A binder for this site on the SRPBCC domain-containing protein from Chloroflexia bacterium has to satisfy mixed chemistry. Helices and strands offer tryptophan rings and small aliphatic residues that favor burial, but among them lie arginines, lysines and acidic groups that are costly to shield from water without a polar partner.

Target sequence: MIQTLTAEPGLSDEAIRKGSGKTWTEWVEILDVWGAAEKPHKDIAQYVCDLGVDGWWAQGVTVGYERIKGLRVHGQRRNGHFEGSASKTFAVPVERLFTAWTVEAERDRWLEPGTLTMGTAQGHRSARFDVAEEGGILALWFTDKGPGKSSVALQRDKLPSKVAADAFRENWKAHLTNLARHLRKATGTRGD

The starting design is a 63-residue minibinder with two helices joined by a loop: SKEREKAKKEFDEFNFEVGLVGISKLLDEGIKEDDPEFKDLKKEYNEAEKEFKEFLKKKFPND

Predicted complex (target, then binder):
Amino acid sequence: MIQTLTAEPGLSDEAIRKGSGKTWTEWVEILDVWGAAEKPHKDIAQYVCDLGVDGWWAQGVTVGYERIKGLRVHGQRRNGHFEGSASKTFAVPVERLFTAWTVEAERDRWLEPGTLTMGTAQGHRSARFDVAEEGGILALWFTDKGPGKSSVALQRDKLPSKVAADAFRENWKAHLTNLARHLRKATGTRGD
Amino acid sequence: SKEREKAKKEFDEFNFEVGLVGISKLLDEGIKEDDPEFKDLKKEYNEAEKEFKEFLKKKFPND
């Protein structure tokens, strides 16, 4: 029996070749020989990186492979949970943005008290929060974008459905808008 | 140093997750690689990686 691809990888052969240097047929052969179907996602992505593919396209190769092999459904991680993400750039230094998240009294000014409980924080680069409703971890990464400019990226795992992941994205877009408003008021230059 | 290696490992884990969610979202929505939204998210990912490498050089200049 000729073995065929079981699902669409999500990117064309042209796109993945341009980004990673190989087609889907080539990637499937390489990864199958290595035994990728038995490996965690992180190990597959790292293996693809080790072959010379940058991190963005290595994730693209890995997700597409998992979809082809039936290890991942549309919008779902291999562990059966869904994830949500959001990001925003702010007109403040990264240290200031980080403080707005990690100092509870300040966080309470733009986010409903009790929504998040801080777990860990590392320098001005990352933080992890426990999410009170439904549990799970909100992971944050902060990026310095130059003088007076920074961004934060959020990720939430352990969401029960695609609908919940979509709701997370919409809710957190609104929360990040509130944060931007809070940061403008805290700088005080326009007062009103 | 051990602090630098820990920071790099933690960044790599977080950056893999952010990149995964970003590209998965684009693929789920059928957004093609030549679309401005695809390019914007890829740019944000690449800038985060570059910023972190510069942070490591500044924080751990002798490593």

All structures and all statements about binding here come from computation, not experiment. Each mutant is made from, and compared with, the best design so far, called the baseline.

K42L, in the binder's second helix, ranks about the same as the starting design. The lysine lies against target W56 and W57, whereas leucine reaches only W56. Neither the charge nor the W57 contact appears essential, and the baseline is unchanged.

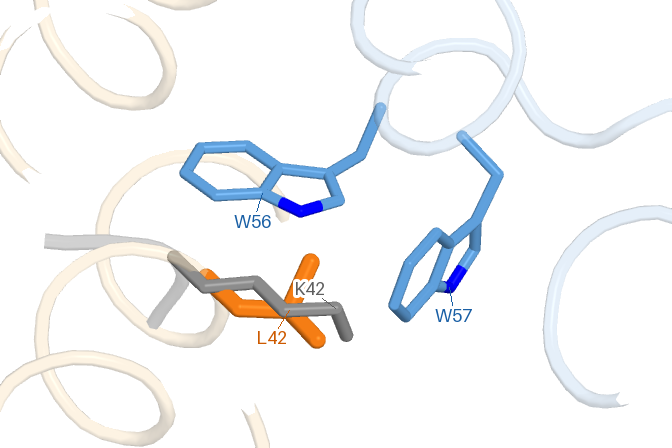
Binder K42L beside target W56 and W57, with the old side chain gray, the new one orange and target residues blue. Dashes in these pictures mark polar contacts in a single prediction; the text follows the consensus of the predictions, so the two can differ.

F38Y, Y45P and E51Q together leave predicted affinity essentially level. Binder F38 packs against target L11, W56 and W57, but tyrosine only grazes the tryptophans, and proline gives up the contact of Y45 with target G55 and W56. Q51 stays on target T143 and D144, replacing a like-charge approach to D144 with a hydrogen bond to its backbone. That relief may offset the lost packing, though the effects cannot be separated. None is retained.

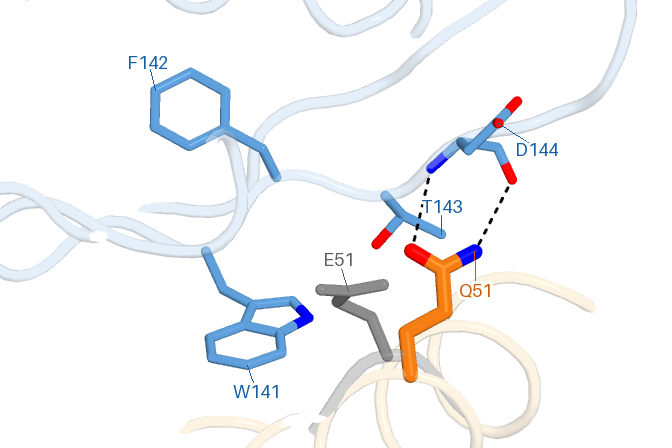
Binder E51Q near target W141, F142, T143 and D144, with the old binder laid onto the new pose.

With E10S, F11L and S24W, all in the first helix, the design ranks lower. Originally, binder E10 brushes target Q122, F11 has no steady partner, and S24 lightly touches target V63 and R72. The mutant cannot be placed reliably on the target. Tryptophan may be too bulky at position 24, but any of the three could be responsible, and all are discarded.

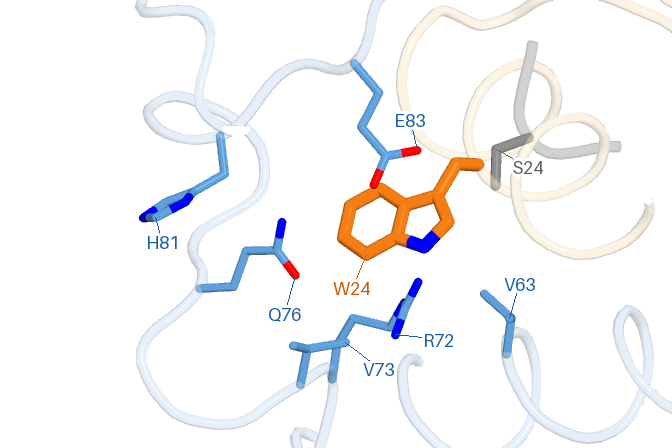
Binder S24W among target V63, R72, V73, Q76, H81 and E83.

F11W alone lowers predicted affinity. The binding arrangement becomes uncertain, although the phenylalanine makes no persistent target contact in this baseline. The contacts do not explain the loss, and F11 stays.

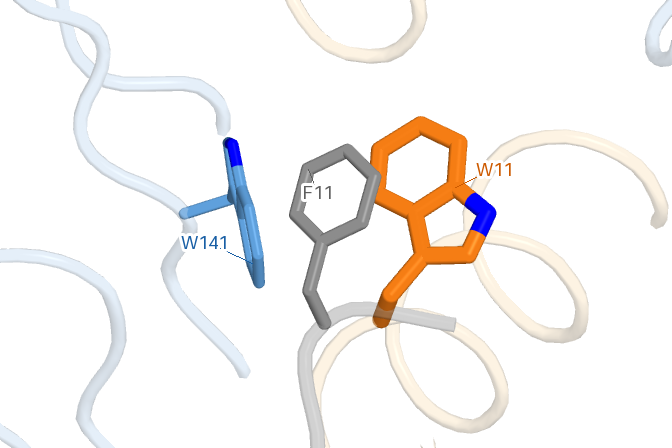
Binder F11W near target W141.

A48N, in the second helix, makes no appreciable difference to the ranking. Alanine just reaches target T143, and asparagine finds no lasting partner. Elsewhere, binder L20 gains target R77, while V21 leaves target S85 and E51 moves off target D144. The amide appears tolerated but unused, and is not adopted.

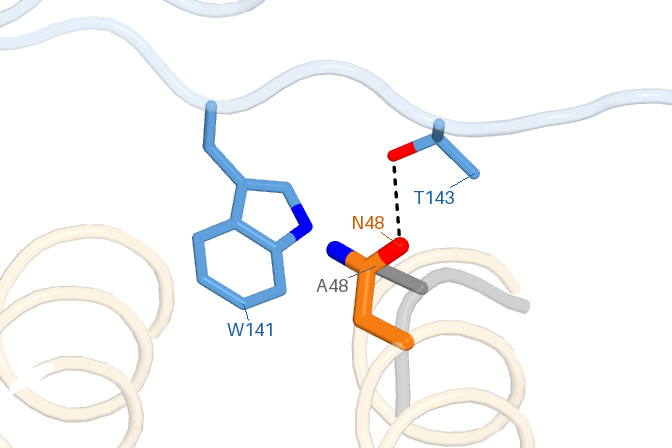
Binder A48N near target W141 and T143.

For L20N, L27F and L41K combined, predicted affinity is far higher. Binder L27 covers target G10 and L11, and phenylalanine extends this to P9, G60, V63 and R67. A flat ring plausibly suits a surface where glycines leave the backbone exposed. N20 keeps the leucine's contact with target H41 and adds a hydrogen bond to target R72, as does the unchanged binder S24. K41 rests on target W56, which leucine hardly reached. These gains accompany the loss of a salt bridge between binder E47 and target K145. The packing of F27 is the most visible change, but no mutant isolates its contribution. All three substitutions enter the baseline.

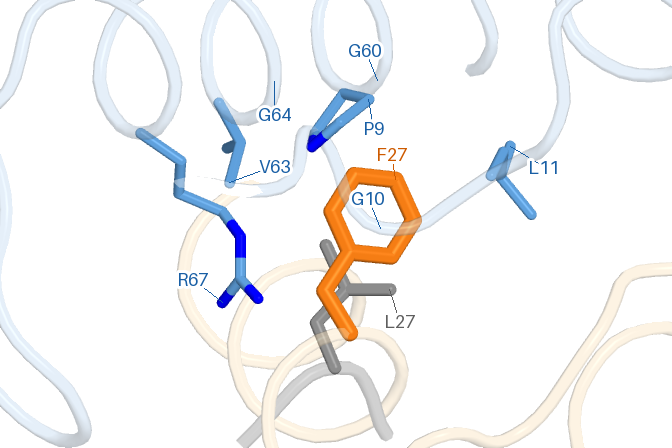
Binder L27F against target P9, G10, L11, G60, V63, G64 and R67.

D28Y, late in the first helix, ranks far lower than this new baseline. The aspartate forms a salt bridge with target R67, lies against H74 and hydrogen-bonds to the backbone of G75. With tyrosine, no dependable binding geometry emerges. A compact carboxylate probably satisfies the arginine and the neighboring loop together, as a large neutral ring cannot. D28 is kept.

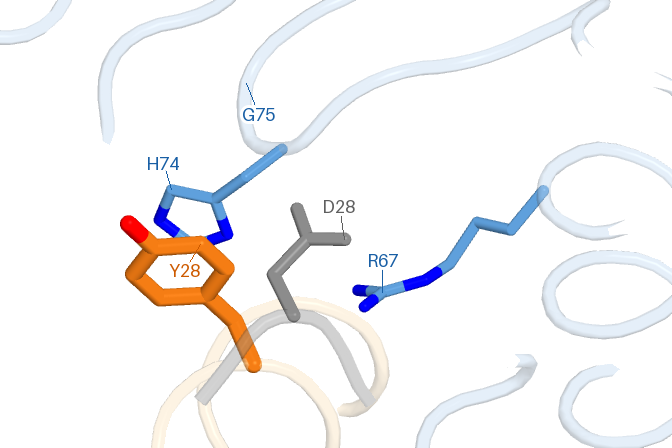
Binder D28Y beside target R67, H74 and G75.

V21A, D28Y and K41R together give a far lower predicted affinity. In the baseline, binder V21 skims target E83, S85 and Q155, K41 packs on target W56, and D28 makes its polar contacts. The mutant's placement is again unresolved. Since D28Y causes a large drop by itself, the result says little about the other two substitutions, and none is carried forward.

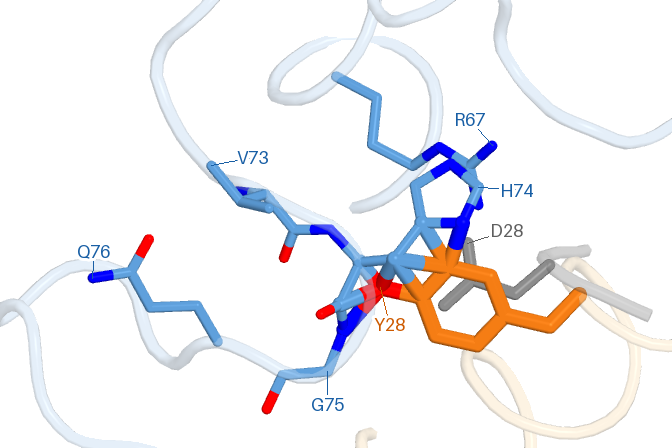
Binder D28Y with target R67, V73, H74, G75 and Q76.

K32Y, in the binder's loop, ranks far lower. Lysine donates a hydrogen bond to the backbone of target G10, whereas tyrosine merely leans on that residue. New packing elsewhere, including binder F14 on target A153 and F55 on target R125, does not compensate. The lysine likely helps fasten the two loops together, so it remains.

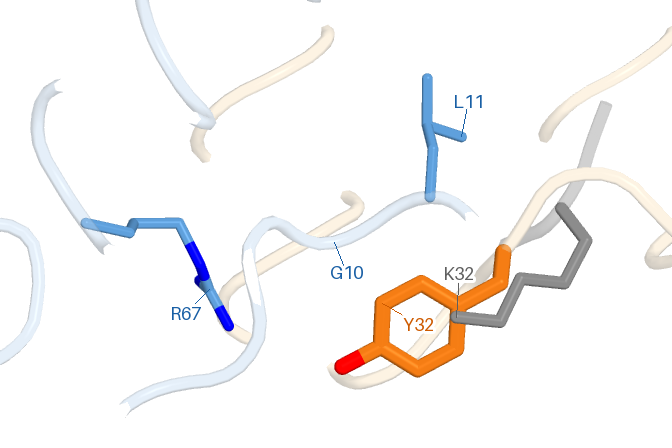
Binder K32Y near target G10, L11 and R67.

K25Q, in the first helix, raises predicted affinity. Lysine has no steady target contact, and glutamine only brushes target R169. Removing a positive charge near that arginine may ease repulsion. Farther away, binder F14 gains target A153, V18 gains target Q155, and E47 recovers its salt bridge with target K145, while binder K42 leaves target W57. The benefit may therefore be largely indirect. Q25 joins the baseline.

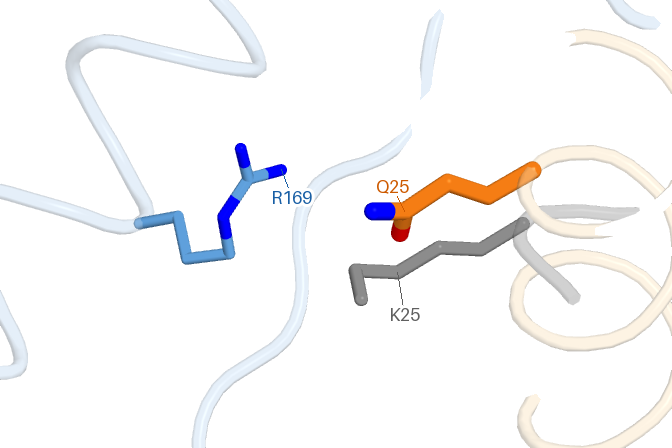
Binder K25Q near target R169.

The E17I mutant ranks lower. In the baseline, this first-helix glutamate pairs with target R77, despite lying near the like charge of target E83. Isoleucine instead packs on target A139 and W141, and the binder shifts. Binder F11 loses W141, F14 loses A139, and the salt bridge from binder E13 to target K42 breaks. The new hydrophobic contact seems to displace existing ones while sacrificing an ion pair, and E17 stays.

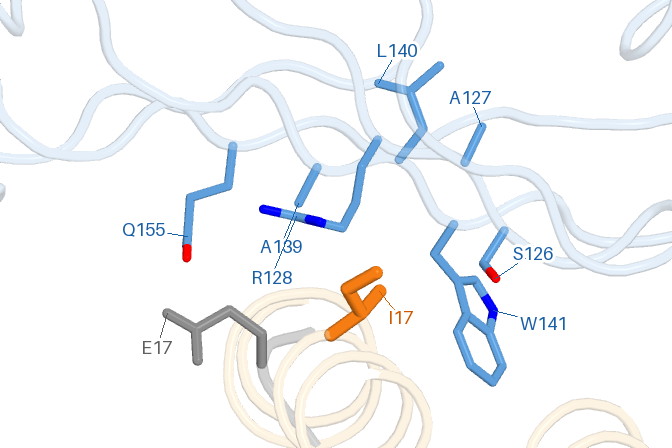
Binder E17I near target S126, A127, R128, A139, L140, W141 and Q155.

Combining E17I, V18I and V21I also lowers predicted affinity. Here I17 has no stable partner. Binder position 18 moves from target Q155 to W141, and position 21 from target E83 to Q155. In the shifted pose, binder F14 loses target A153 and Q155. Both mutants lacking E17 move and decline, suggesting that its bridge to target R77 helps position the helix. The baseline stands.

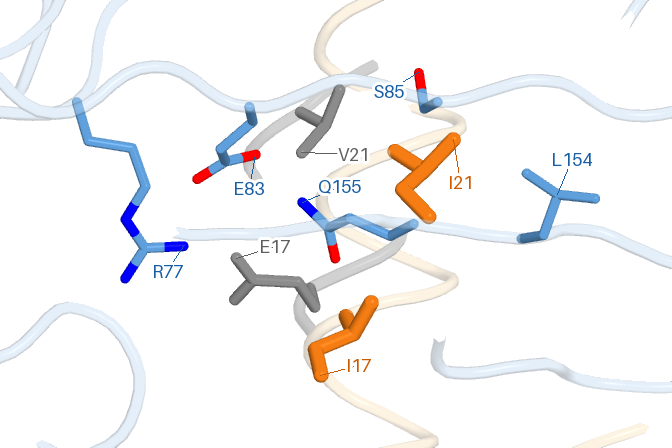
Binder V21I and E17I near target R77, E83, S85, L154 and Q155.

S24Q ranks far lower. Glutamine preserves the serine's hydrogen bond to target R72 and adds packing against it, but the binder is displaced. Binder F11 loses target W141, F14 loses target L140, and E13 no longer pairs with target K42. The longer side chain probably makes the same bond only by moving the helix, so serine is retained.

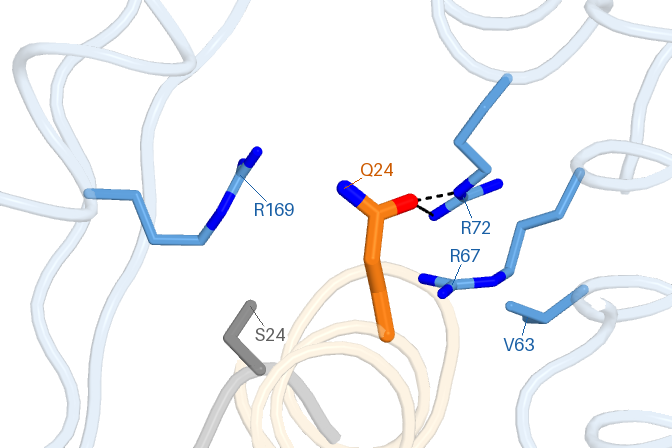
Binder S24Q near target V63, R67, R72 and R169, with the old binder laid onto the new pose.

With G19A, predicted affinity is higher. Glycine scarcely meets target Q59, whereas the added methyl group packs on both W56 and Q59. Binder F16 gains target C49, G55 and Q59 while leaving target K42, although N20 loses its hydrogen bonds to target Q59 and R72. Alanine likely fills a small gap, and it generally stabilizes a helix better than glycine does. The baseline now includes A19.

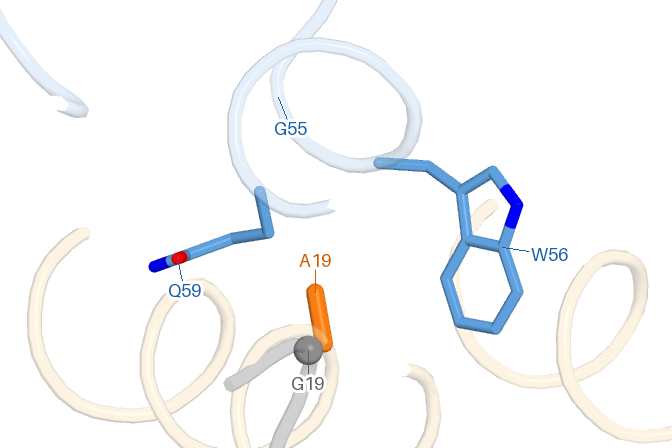
Binder G19A beside target G55, W56 and Q59.

A48L ranks lower. Like alanine, leucine only grazes target T143, and it adds a slight touch on A153. Binder E51 takes over the salt bridge to target K145 from E47, while E44 loses its hydrogen bond to target S87 and F27 loses target R67. Since asparagine was tolerated in an earlier baseline, size alone may not be the cause. Leucine seems to disturb other contacts without gaining useful burial, and A48 is kept.

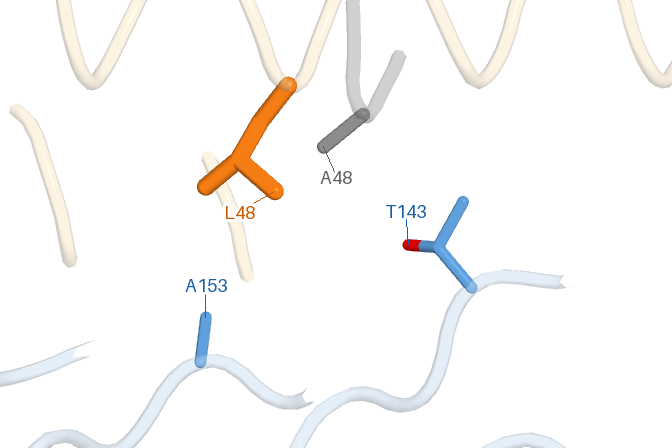
Binder A48L near target T143 and A153.

For S24K, predicted affinity is far lower. Lysine trades the serine's hydrogen bond to target R72 for a salt bridge with target E83, which puts its charge near both R72 and R77. The pose changes, taking binder F11 off target W141 and F14 off target A139 and L140. Repulsion may contribute, but neutral glutamine also ranks far lower, pointing to length as the shared problem. S24 remains.

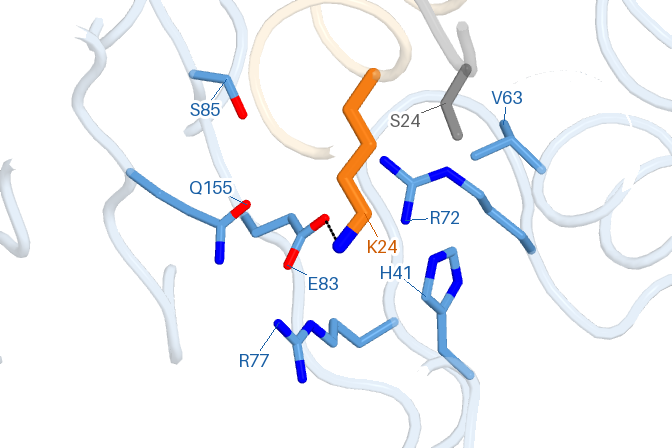
Binder S24K among target H41, V63, R72, R77, E83, S85 and Q155.

E49K, in the second helix, ranks lower. The glutamate has no regular target partner, and lysine forms a salt bridge with target D54. However, binder F14 loses target L140 and A153, and F27 loses target R67. The new ion pair apparently does not repay that packing, and the substitution is dropped.

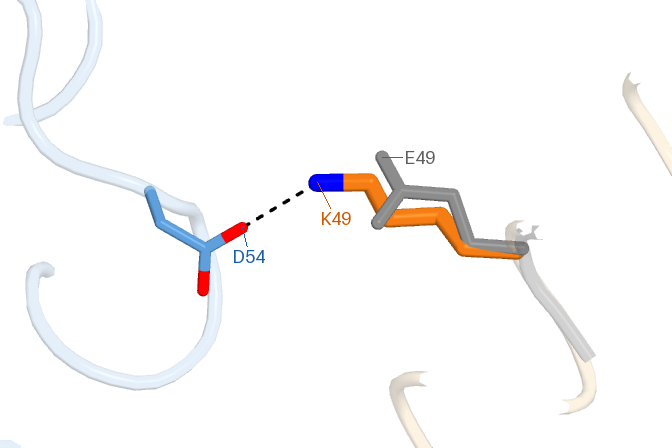
Binder E49K near target D54, with the old binder laid onto the new pose.

The best design overall carries G19A, L20N, K25Q, L27F and L41K. It ranks far higher than the starting design, and its interface is predicted with confidence: SKEREKAKKEFDEFNFEVANVGISQLFDEGIKEDDPEFKDKKKEYNEAEKEFKEFLKKKFPND

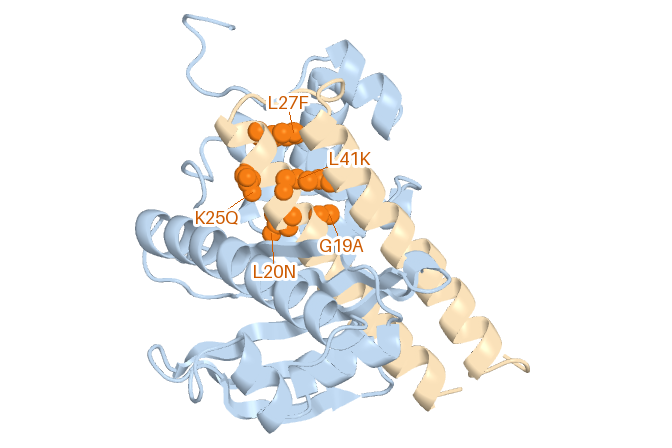
The whole final complex, with the target pale blue, the binder pale orange and side chains that differ from the start shown as orange spheres.

The predictions favor a binder whose first helix lays aromatic rings on separate patches: F11 and F14 around target W141, F16 by target A45, C49 and Q59, and F27 between the target's P9–L11 loop and G60, V63 and R67. Target W56 is surrounded by binder A19, I23, L26, F38, K41, K42 and Y45, with alanine preferred over glycine at position 19. The favored polar anchors are aspartate at binder position 28 for target R67 and G75, lysine at 32 for the target G10 backbone, glutamate at 17 for target R77, and a small serine at 24 for target R72. Near target R169, glutamine is preferred over lysine at binder position 25.

The predictions disfavor longer side chains at position 24, tryptophan at 11, leucine at 48, and aromatic or aliphatic replacements for the polar anchors. They also discourage adding a salt bridge, as lysine does at 24 or 49, when it comes at the expense of the first helix's aromatic packing.